Mutating a nanobody against TerB

A tyrosine near the C-terminus of TerB was the only aromatic residue in the site studied here, a largely helical surface rich in aspartate and glutamate. The binder was a 114-residue nanobody (VHH). All structures and effects on binding were computed, and none was tested experimentally.

TerB sequence: MLGKLKQKLEGSMNRFKGKTDFLEAVCAAAALVAAADGEIEDAEIKATIQGISSNPVLAGAFPSRQIEQTLEQMFERTKGRAGRMGLYGEIDDIKDDPEMAETVYLTALDISESDGQIEPEEKAVLEKIAAKLGLNPANYDV

Starting nanobody: QVQLVESGGGLVQAEGSLRLSCLVSGDIPGIYLMGWYRQAPGKQREFVARITLSGTTKYADSVRGRFTISKDNSKKTLYLQMGSLQPEDTAVYYCRLTFLGDYWGQGTQVTVSS

Backbone model:
């Protein structure tokens, strides 16, 4: 009895805890989507930070200050082509972990749908993220 | 091992309402996508609605404005509130969970009489 209960609790623990490369990939994807139209407003940055910080998988794995600082750094990197290429590199770095890859993609999808519609620029970024992760958007009803 | 059990189907008159439930059991260690699909006799299974863990939603055009997908994380239950039902909504409705592949329930029959 106790051994099975302990196994269930441990099986429910967030495997992303302490995985900084995963946090960086999620924040890179979020920033790329949020900045897809080439300009990002302060309110949109704050809404993105709040959305990611309240994600139950991320909030359980990382302190909110770490999430916020990482995302702020990623938003700065969206301002130039070299920076954006580096952000896709952060995403590519975790592609061989299927759970991380799927989580990164679904988080980006949540952000793109936060206002009810995906803009064409956001859709293009989502397709690039899916390609980097080896994922097919059709499998997620996108 | 994730298991999905649908309930709430039945016979309803046109313009009526039903609420479907899908109880989720088992461990889901990460972010996942949940949704409703349906299959009418002689047709392919088709998308109805889906919801992310954070609550963002998408609907098939044929049900937009009439159906509402929602979830209750504390009860581990997905819902589909179906309003303004029409005979063409008659189908077996399936709950789907996507986490590194697909999990499907056995389905619940919805029949809309004219």
């Amino acid at each position: 009895m106790l051994g099975k209960l302990k196994q269930k609790l441990e099986g429910s623990m967030n495997r992303f805890k302490g995985k900084t490369d995963f946090l960086e990939a999620v924040c890179a994807a979020a920033a790329l989507v949020a900045a897809a139209d080439g300009e990002i407003e302060d309110a949109e940055i704050k809404a993105t930070i709040q959305g990611i910080s309240s994600n139950p998988v991320l909030a359980g794995a990382f302190p909110s200050r770490q999430i916020e600082q990482t995302l702020e750094q990623m938003f700065e990197r969206t301002k130039g082509r070299a920076g954006r290429m580096g952000l896709y590199g952060e995403i590519d770095d975790i592609k061989d972990d299927p759970e991380m890859a799927e989580t990164v993609y679904l988080t980006a999808l949540d952000i793109s749908e936060s206002d009810g519609q995906i803009e064409p620029e956001e859709k293009a970024v989502l397709e690039k993220i899916a390609a980097k992760l080896g994922l097919n958007p059709a499998n997620y009803d996108v | 091992q994730v298991q999905l059990v649908e309930s709430g189907g039945g016979l309803v008159q046109a313009e009526g309402s039903l609420r479907l439930s899908c109880l989720v059991s088992g461990d889901i260690p990460g972010i996942y996508l949940m949704g409703w699909y349906r299959q009418a006799p002689g047709k392919q299974r088709e998308f109805v609605a889906r919801i992310t863990l954070s609550g963002t939603t998408k609907y098939a055009d044929s049900v937009r404005g009439r159906f509402t997908i929602s979830k209750d994380n504390s009860k581990k239950t997905l819902y589909l509130q179906m309003g303004s039902l029409q005979p063409e909504d008659t189908a077996v409705y399936y709950c789907r969970l996507t986490f590194l592949g697909d999990y499907w329930g056995q389905g619940t029959q919805v029949t809309v009489s004219s």

Numbering ran sequentially along each chain, without an antibody scheme. In the starting model, the target's Tyr140 lay against binder Leu33 and Thr98, while the neighboring Asp141 formed a salt bridge with binder Arg96. CDR1 reached toward target Val57 and Leu106, CDR2 faced Asp110 and Glu113, and CDR3 met Glu99 and Glu102. Each round mutated the best design so far, called the reference, and was compared with it.

Round 1. S54G, in CDR2, left predicted affinity about the same. Ser54 had hydrogen-bonded to target Asp110, which glycine only grazed. Binder Lys58 gained a hydrogen bond to the backbone of target Val142, possibly offsetting the loss. The starting design remained the reference.

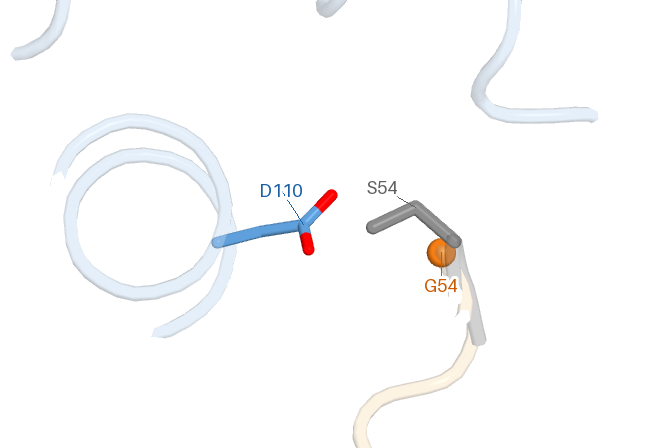
S54G near target Asp110, with the old side chain gray, the new one orange and target residues blue, as in all close-ups. Dashes in these pictures mark polar contacts in a single prediction; a bond that most other predictions lack is treated as absent in the text.

Round 2. L100R, in CDR3, was predicted to bind worse and was dropped. Leu100 had rested against target Pro98, Glu99 and Glu102, with a backbone hydrogen bond to Glu102. The arginine variant could not be placed reliably, so the nearby acids were apparently not enough to make a positive charge useful here.

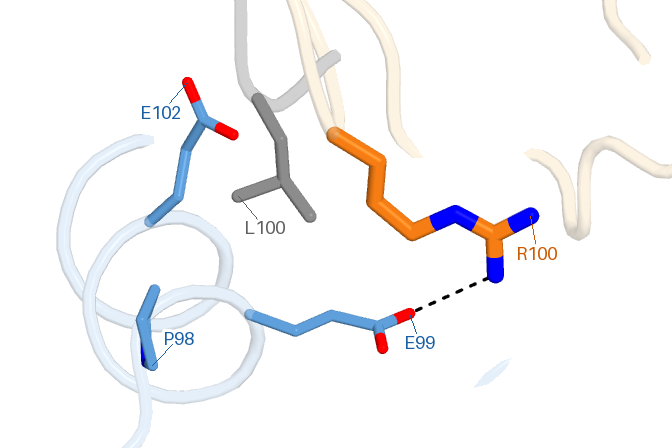
L100R with target Pro98, Glu99 and Glu102.

Round 3. G30F in CDR1 and F99W in CDR3 together made no appreciable difference in silico. Gly30 had only brushed target Val57 and Glu99, whereas Phe30 lay against Ser12 and Met13. Trp99 kept the phenylalanine's contact with target Glu99 and added Glu102. However, the nanobody shifted and its Ile31 left target Leu106, so gains and losses may have canceled. Neither mutation was kept.

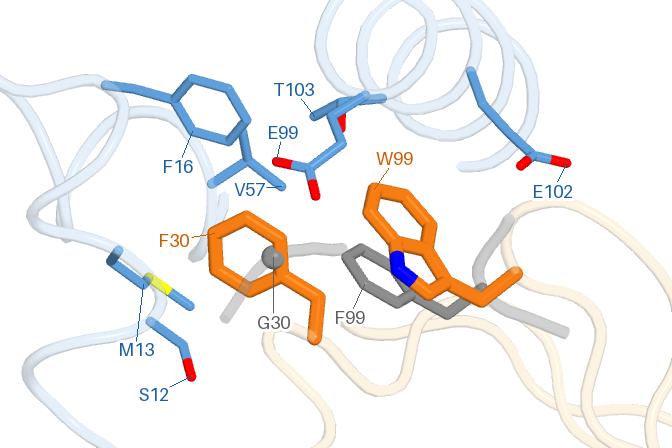
G30F and F99W with target Ser12, Met13, Val57, Glu99 and Glu102.

Round 4. With F99L, the nanobody was less likely to bind, by the model. Phe99 had leaned on target Glu99, and the leucine variant had no dependable binding mode. A smaller aliphatic side chain probably offered less contact surface and nothing to complement the acid. Phe99 stayed.

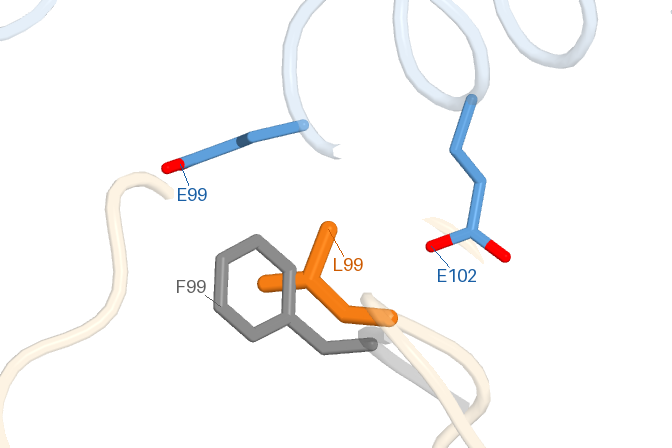
F99L beside target Glu99 and Glu102.

Round 5. L33E, in CDR1, sharply decreased predicted affinity and was discarded. Leu33 had made a hydrophobic contact with target Tyr140, and the model could not settle on a complex with glutamate there. A carboxylate is costly to bury against a ring, and the acidic surroundings would likely repel it.

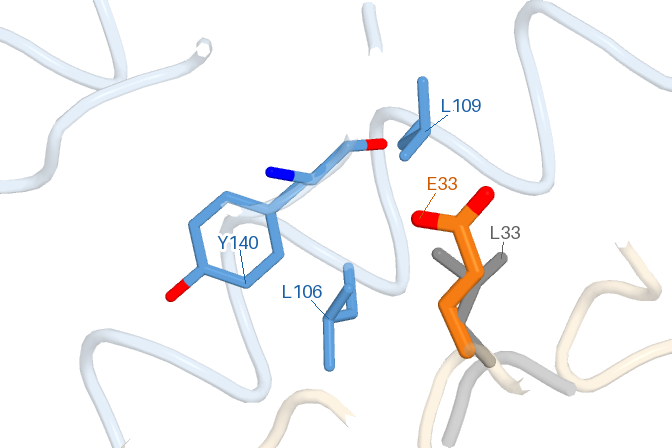
L33E with target Leu106, Leu109 and Tyr140.

Round 6. L100F underperformed in silico and was not retained. No trustworthy arrangement replaced the fit of Leu100 against target Pro98, Glu99 and Glu102. Since phenylalanine is also hydrophobic, this result and the earlier one with arginine suggested that size and shape mattered at this CDR3 position.

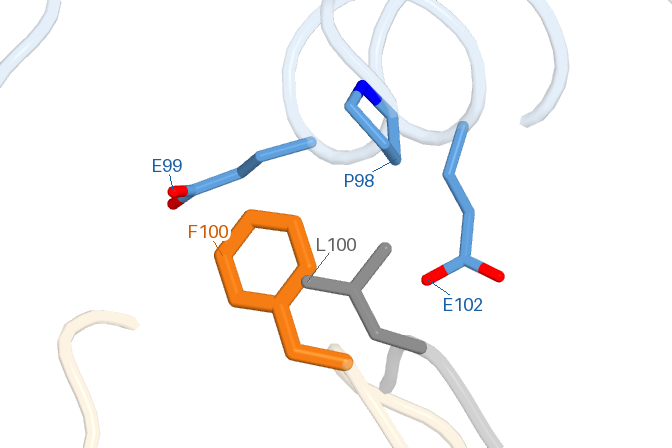
L100F overlaid on the reference pose, with target Pro98, Glu99 and Glu102.

Round 7. R50K, in CDR2, was predicted to bind worse. Arg50 had formed a salt bridge with target Glu113, and the lysine variant's placement was uncertain. Because the charge was preserved, arginine's longer reach and flat, hydrogen-bonding guanidinium group may have been what counted. Arg50 stayed.

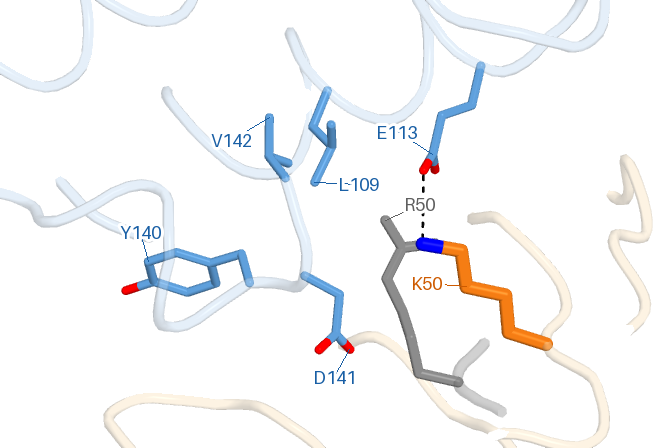
R50K with target Glu113, Tyr140 and Asp141.

Round 8. T52I in CDR2 and L100P in CDR3 made binding much less likely, by the model, and both were dropped. Thr52 had touched and hydrogen-bonded to target Asp110, and the Leu100 backbone had bonded to Glu102. No convincing complex emerged. Isoleucine lacks a hydroxyl, while proline lacks an amide hydrogen and constrains the loop, so either or both could have been responsible.

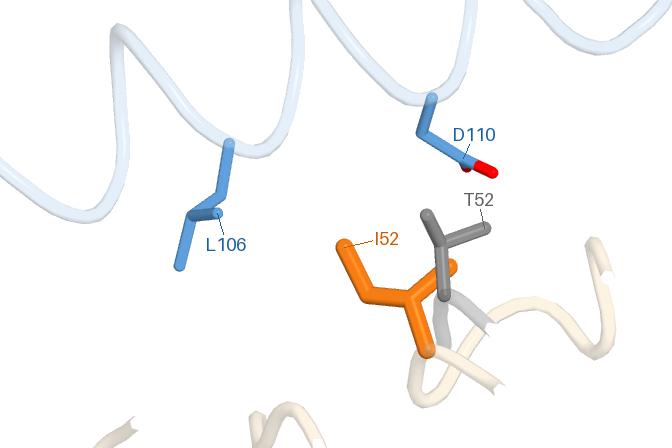
T52I with target Leu106 and Asp110.

Round 9. T56N, in CDR2, increased predicted affinity. Thr56 had hydrogen-bonded to target Asp110 and Glu113. Asn56 gave up the bond to Glu113 but still lay against it, and engaged both the side chain and backbone of Asp110. The amide's longer reach may have fitted this stretch of helix better. The T56N design became the reference.

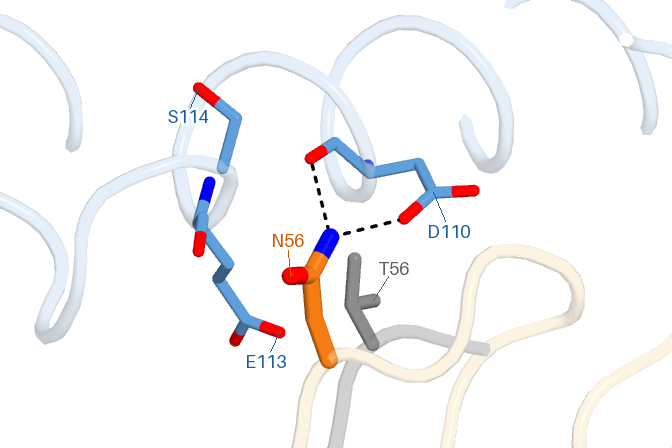
T56N with target Asp110, Glu113 and Ser114.

Round 10. F99R, in CDR3, outperformed the reference in silico. Where Phe99 had simply rested on target Glu99, Arg99 formed a salt bridge with Glu102 and a hydrogen bond to Thr103. Pairing charges on this acidic helix plausibly outweighed the loss of contact between binder Ile31 and target Asn55. The reference now carried T56N and F99R.

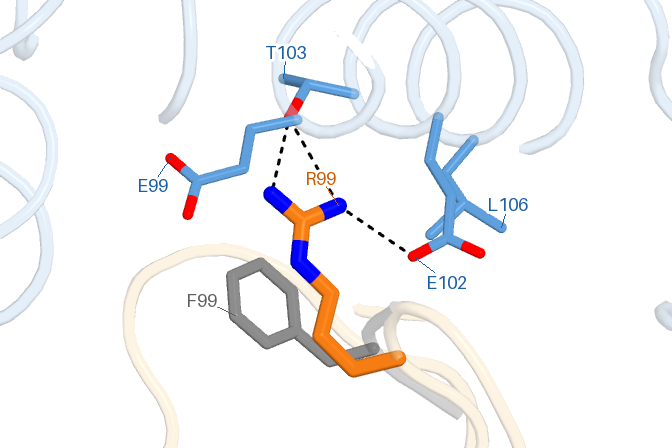
F99R with target Glu99, Glu102 and Thr103.

Round 11. N56Y left predicted affinity essentially unchanged. The hydrogen bonds from Asn56 to target Asp110 disappeared, and the tyrosine lay across Asp110, Glu113 and Ser114. Broader surface contact seemed able to substitute for polar bonding at this CDR2 position. Asn56 was retained.

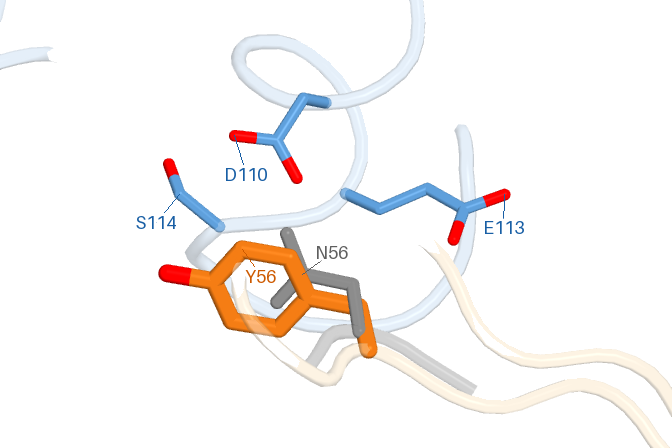
N56Y with target Asp110, Glu113 and Ser114.

Round 12. G30R, in CDR1, was predicted to bind far worse and was set aside. In this reference, Gly30 only skimmed target Ser12 and Met13, and the arginine variant yielded no reliable complex. Those faint contacts did not explain so large a drop. Phenylalanine had been tolerated in round 3, alongside another mutation, so bulk alone was an unlikely cause.

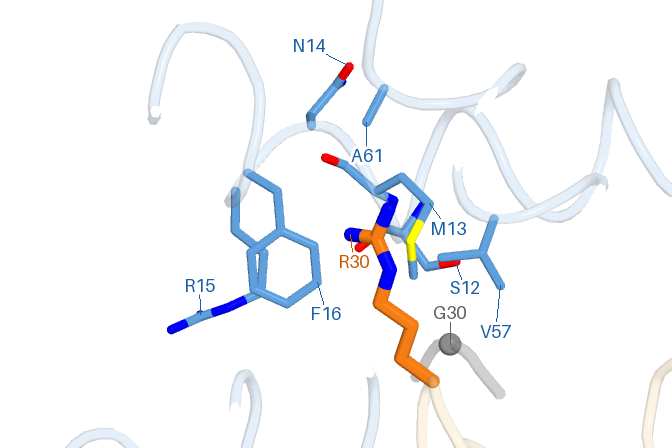
G30R overlaid on the reference pose, with target Ser12, Met13, Arg15 and Val57.

Round 13. K58G in CDR2 and L100I in CDR3 underperformed by a wide margin in silico. Lys58 had hydrogen-bonded to the backbone of target Asp141 and Val142, while Gly58 made only slight contact with Asp115 and Gly116. Ile100 met target Glu102 and Leu106, but lost Pro98, Glu99 and the backbone bond to Glu102. The nanobody moved, breaking the contact of its Arg50 with Asp141 and the bond from Arg99 to Thr103. The two mutations' effects could not be separated, and neither was kept.

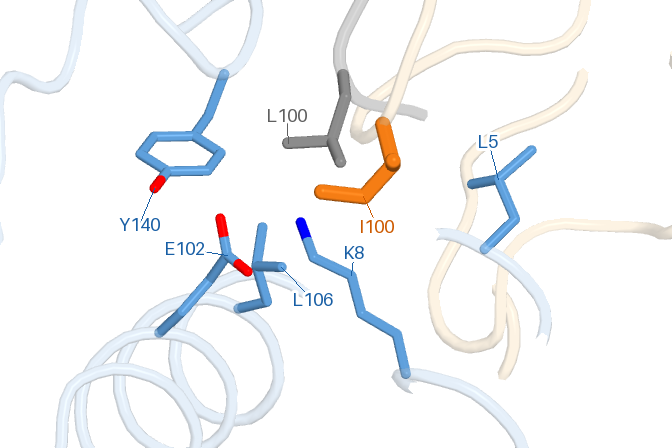
L100I with target Glu102 and Leu106, the old binder overlaid on the new pose.

Round 14. Predicted affinity decreased steeply with R99I. Arg99's salt bridge to target Glu102 and hydrogen bond to Thr103 gave way to a marginal touch on Glu102. As the nanobody shifted, its Tyr32 reached target Thr103 and Leu106, but Ile31 lost Val57 and Leu106, and Arg50 lost its packing against Asp141. As with leucine in round 4, an aliphatic side chain seemed ill-suited to this polar patch. Arg99 stayed.

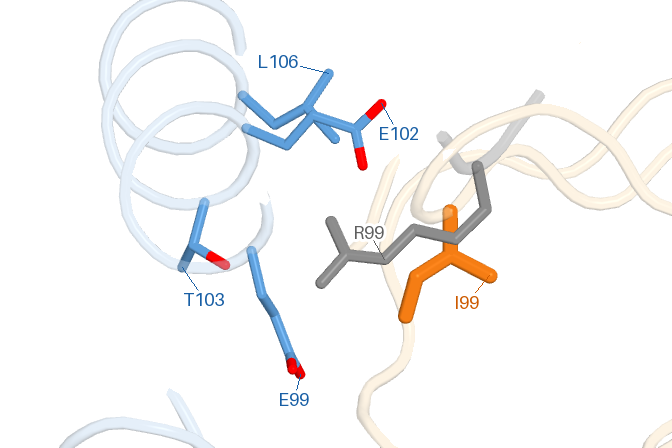
R99I with target Glu99, Glu102, Thr103 and Leu106.

Round 15. L53D, in CDR2, performed about as well as the reference in silico. Leu53 had contacted target Leu9 and Pro56, whereas aspartate scarcely reached Asp110. Binder Thr52 gained packing against Asp110, and Arg99 lost its bond to Thr103. Tolerance of so different a side chain suggested that the leucine had contributed little. The reference was unchanged.

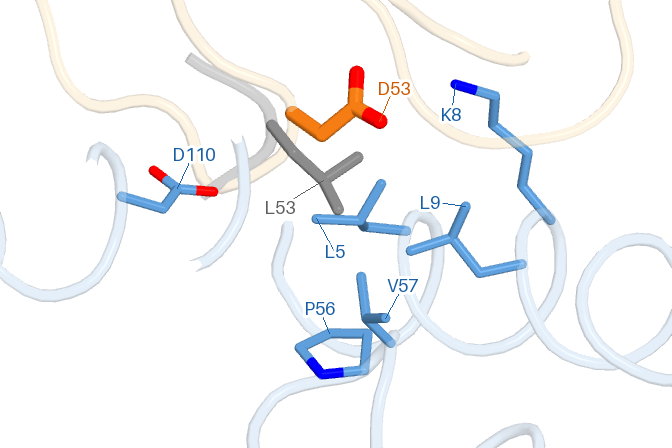
L53D with target Leu9, Pro56 and Asp110.

Round 16. R50D and T52I, both in CDR2, were together predicted to bind much worse and were discarded. Arg50 had paired with target Glu113 and bonded to the Asp141 backbone, while Thr52 had hydrogen-bonded to Asp110. The variant had no credible placement. Aspartate probably introduced repulsion and isoleucine removed a donor, though neither mutation was tested alone.

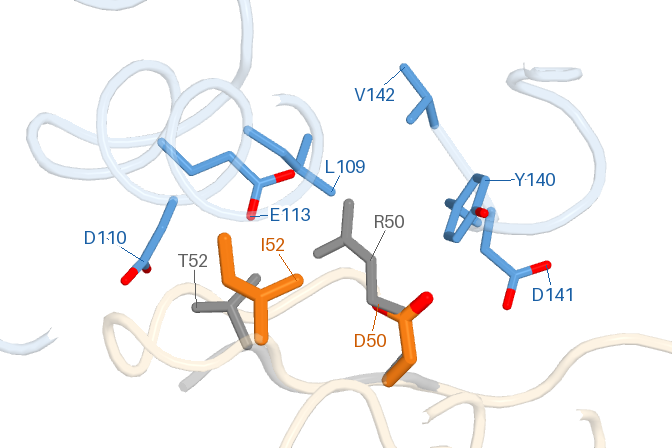
R50D and T52I overlaid on the reference pose, with target Asp110, Glu113 and Asp141.

Round 17. G30S in CDR1 and L53W in CDR2 greatly increased predicted affinity. Ser30 settled against target Pro56, replacing glycine's faint contacts with Ser12 and Met13. Trp53 kept the leucine's contact with Pro56, left Leu9 and spread over Leu106, Thr107 and Asp110. Binder Leu33 gained target Leu106, Thr52 packed against Asp110, and Arg50 bonded to the Tyr140 backbone. Arg50 lost its packing against Asp141, and Ser54 lost a backbone bond to Asp110. The broad indole may have filled space between helices that leucine left open, but its share could not be separated from serine's. Both mutations were kept.

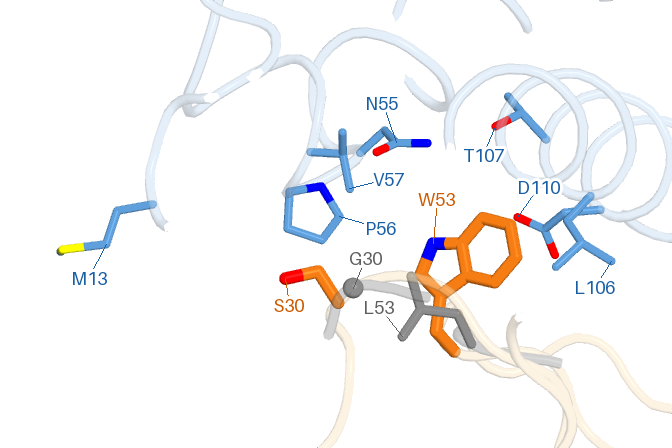
G30S and L53W with target Pro56, Leu106, Thr107 and Asp110.

The best design overall came from round 17 and carried G30S, L53W, T56N and F99R. It was predicted to bind far better than the starting nanobody, with a confidently modeled interface.

Final nanobody: QVQLVESGGGLVQAEGSLRLSCLVSGDIPSIYLMGWYRQAPGKQREFVARITWSGNTKYADSVRGRFTISKDNSKKTLYLQMGSLQPEDTAVYYCRLTRLGDYWGQGTQVTVSS

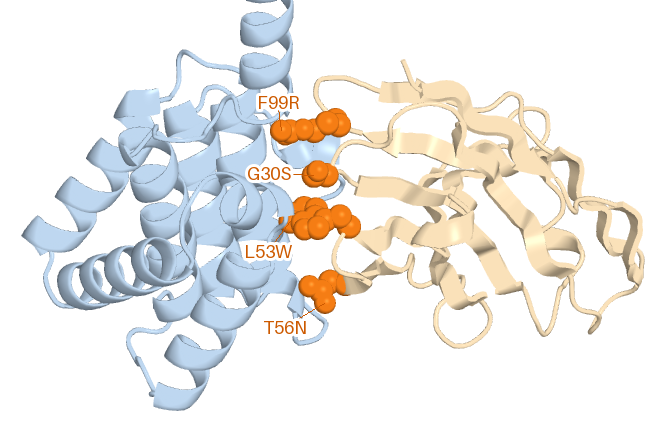
The final complex, with TerB pale blue, the nanobody pale orange and side chains that differ from the start as orange spheres.

The predictions favored a hydrophobic center bordered by partners for TerB's acids. In that center, binder Ile31, Leu33 and Trp53 covered target Pro56, Val57, Leu106, Leu109 and Tyr140, with Trp53 favored in combination with Ser30. At the border, the model preferred arginine at binder position 50 for target Glu113 and at 99 for Glu102. Target Asp110 was met by the small polar side chains of Thr52, Ser54 and Asn56, although glycine at 54 and tyrosine at 56 did about as well. Binder Tyr37, Phe47, Lys58 and Arg96 gathered around target Asp141, but none was tested alone. Leucine remained the preferred residue at binder position 100.

The predictions disfavored glutamate at binder position 33, lysine at 50, leucine or isoleucine at 99, and phenylalanine at 100. The paired mutations that removed the Thr52 hydroxyl or the Lys58 side chain also fared badly, with the cause unresolved. Arginine was disfavored at 30 and 100, so added positive charge was predicted to help only where it formed a well-placed salt bridge.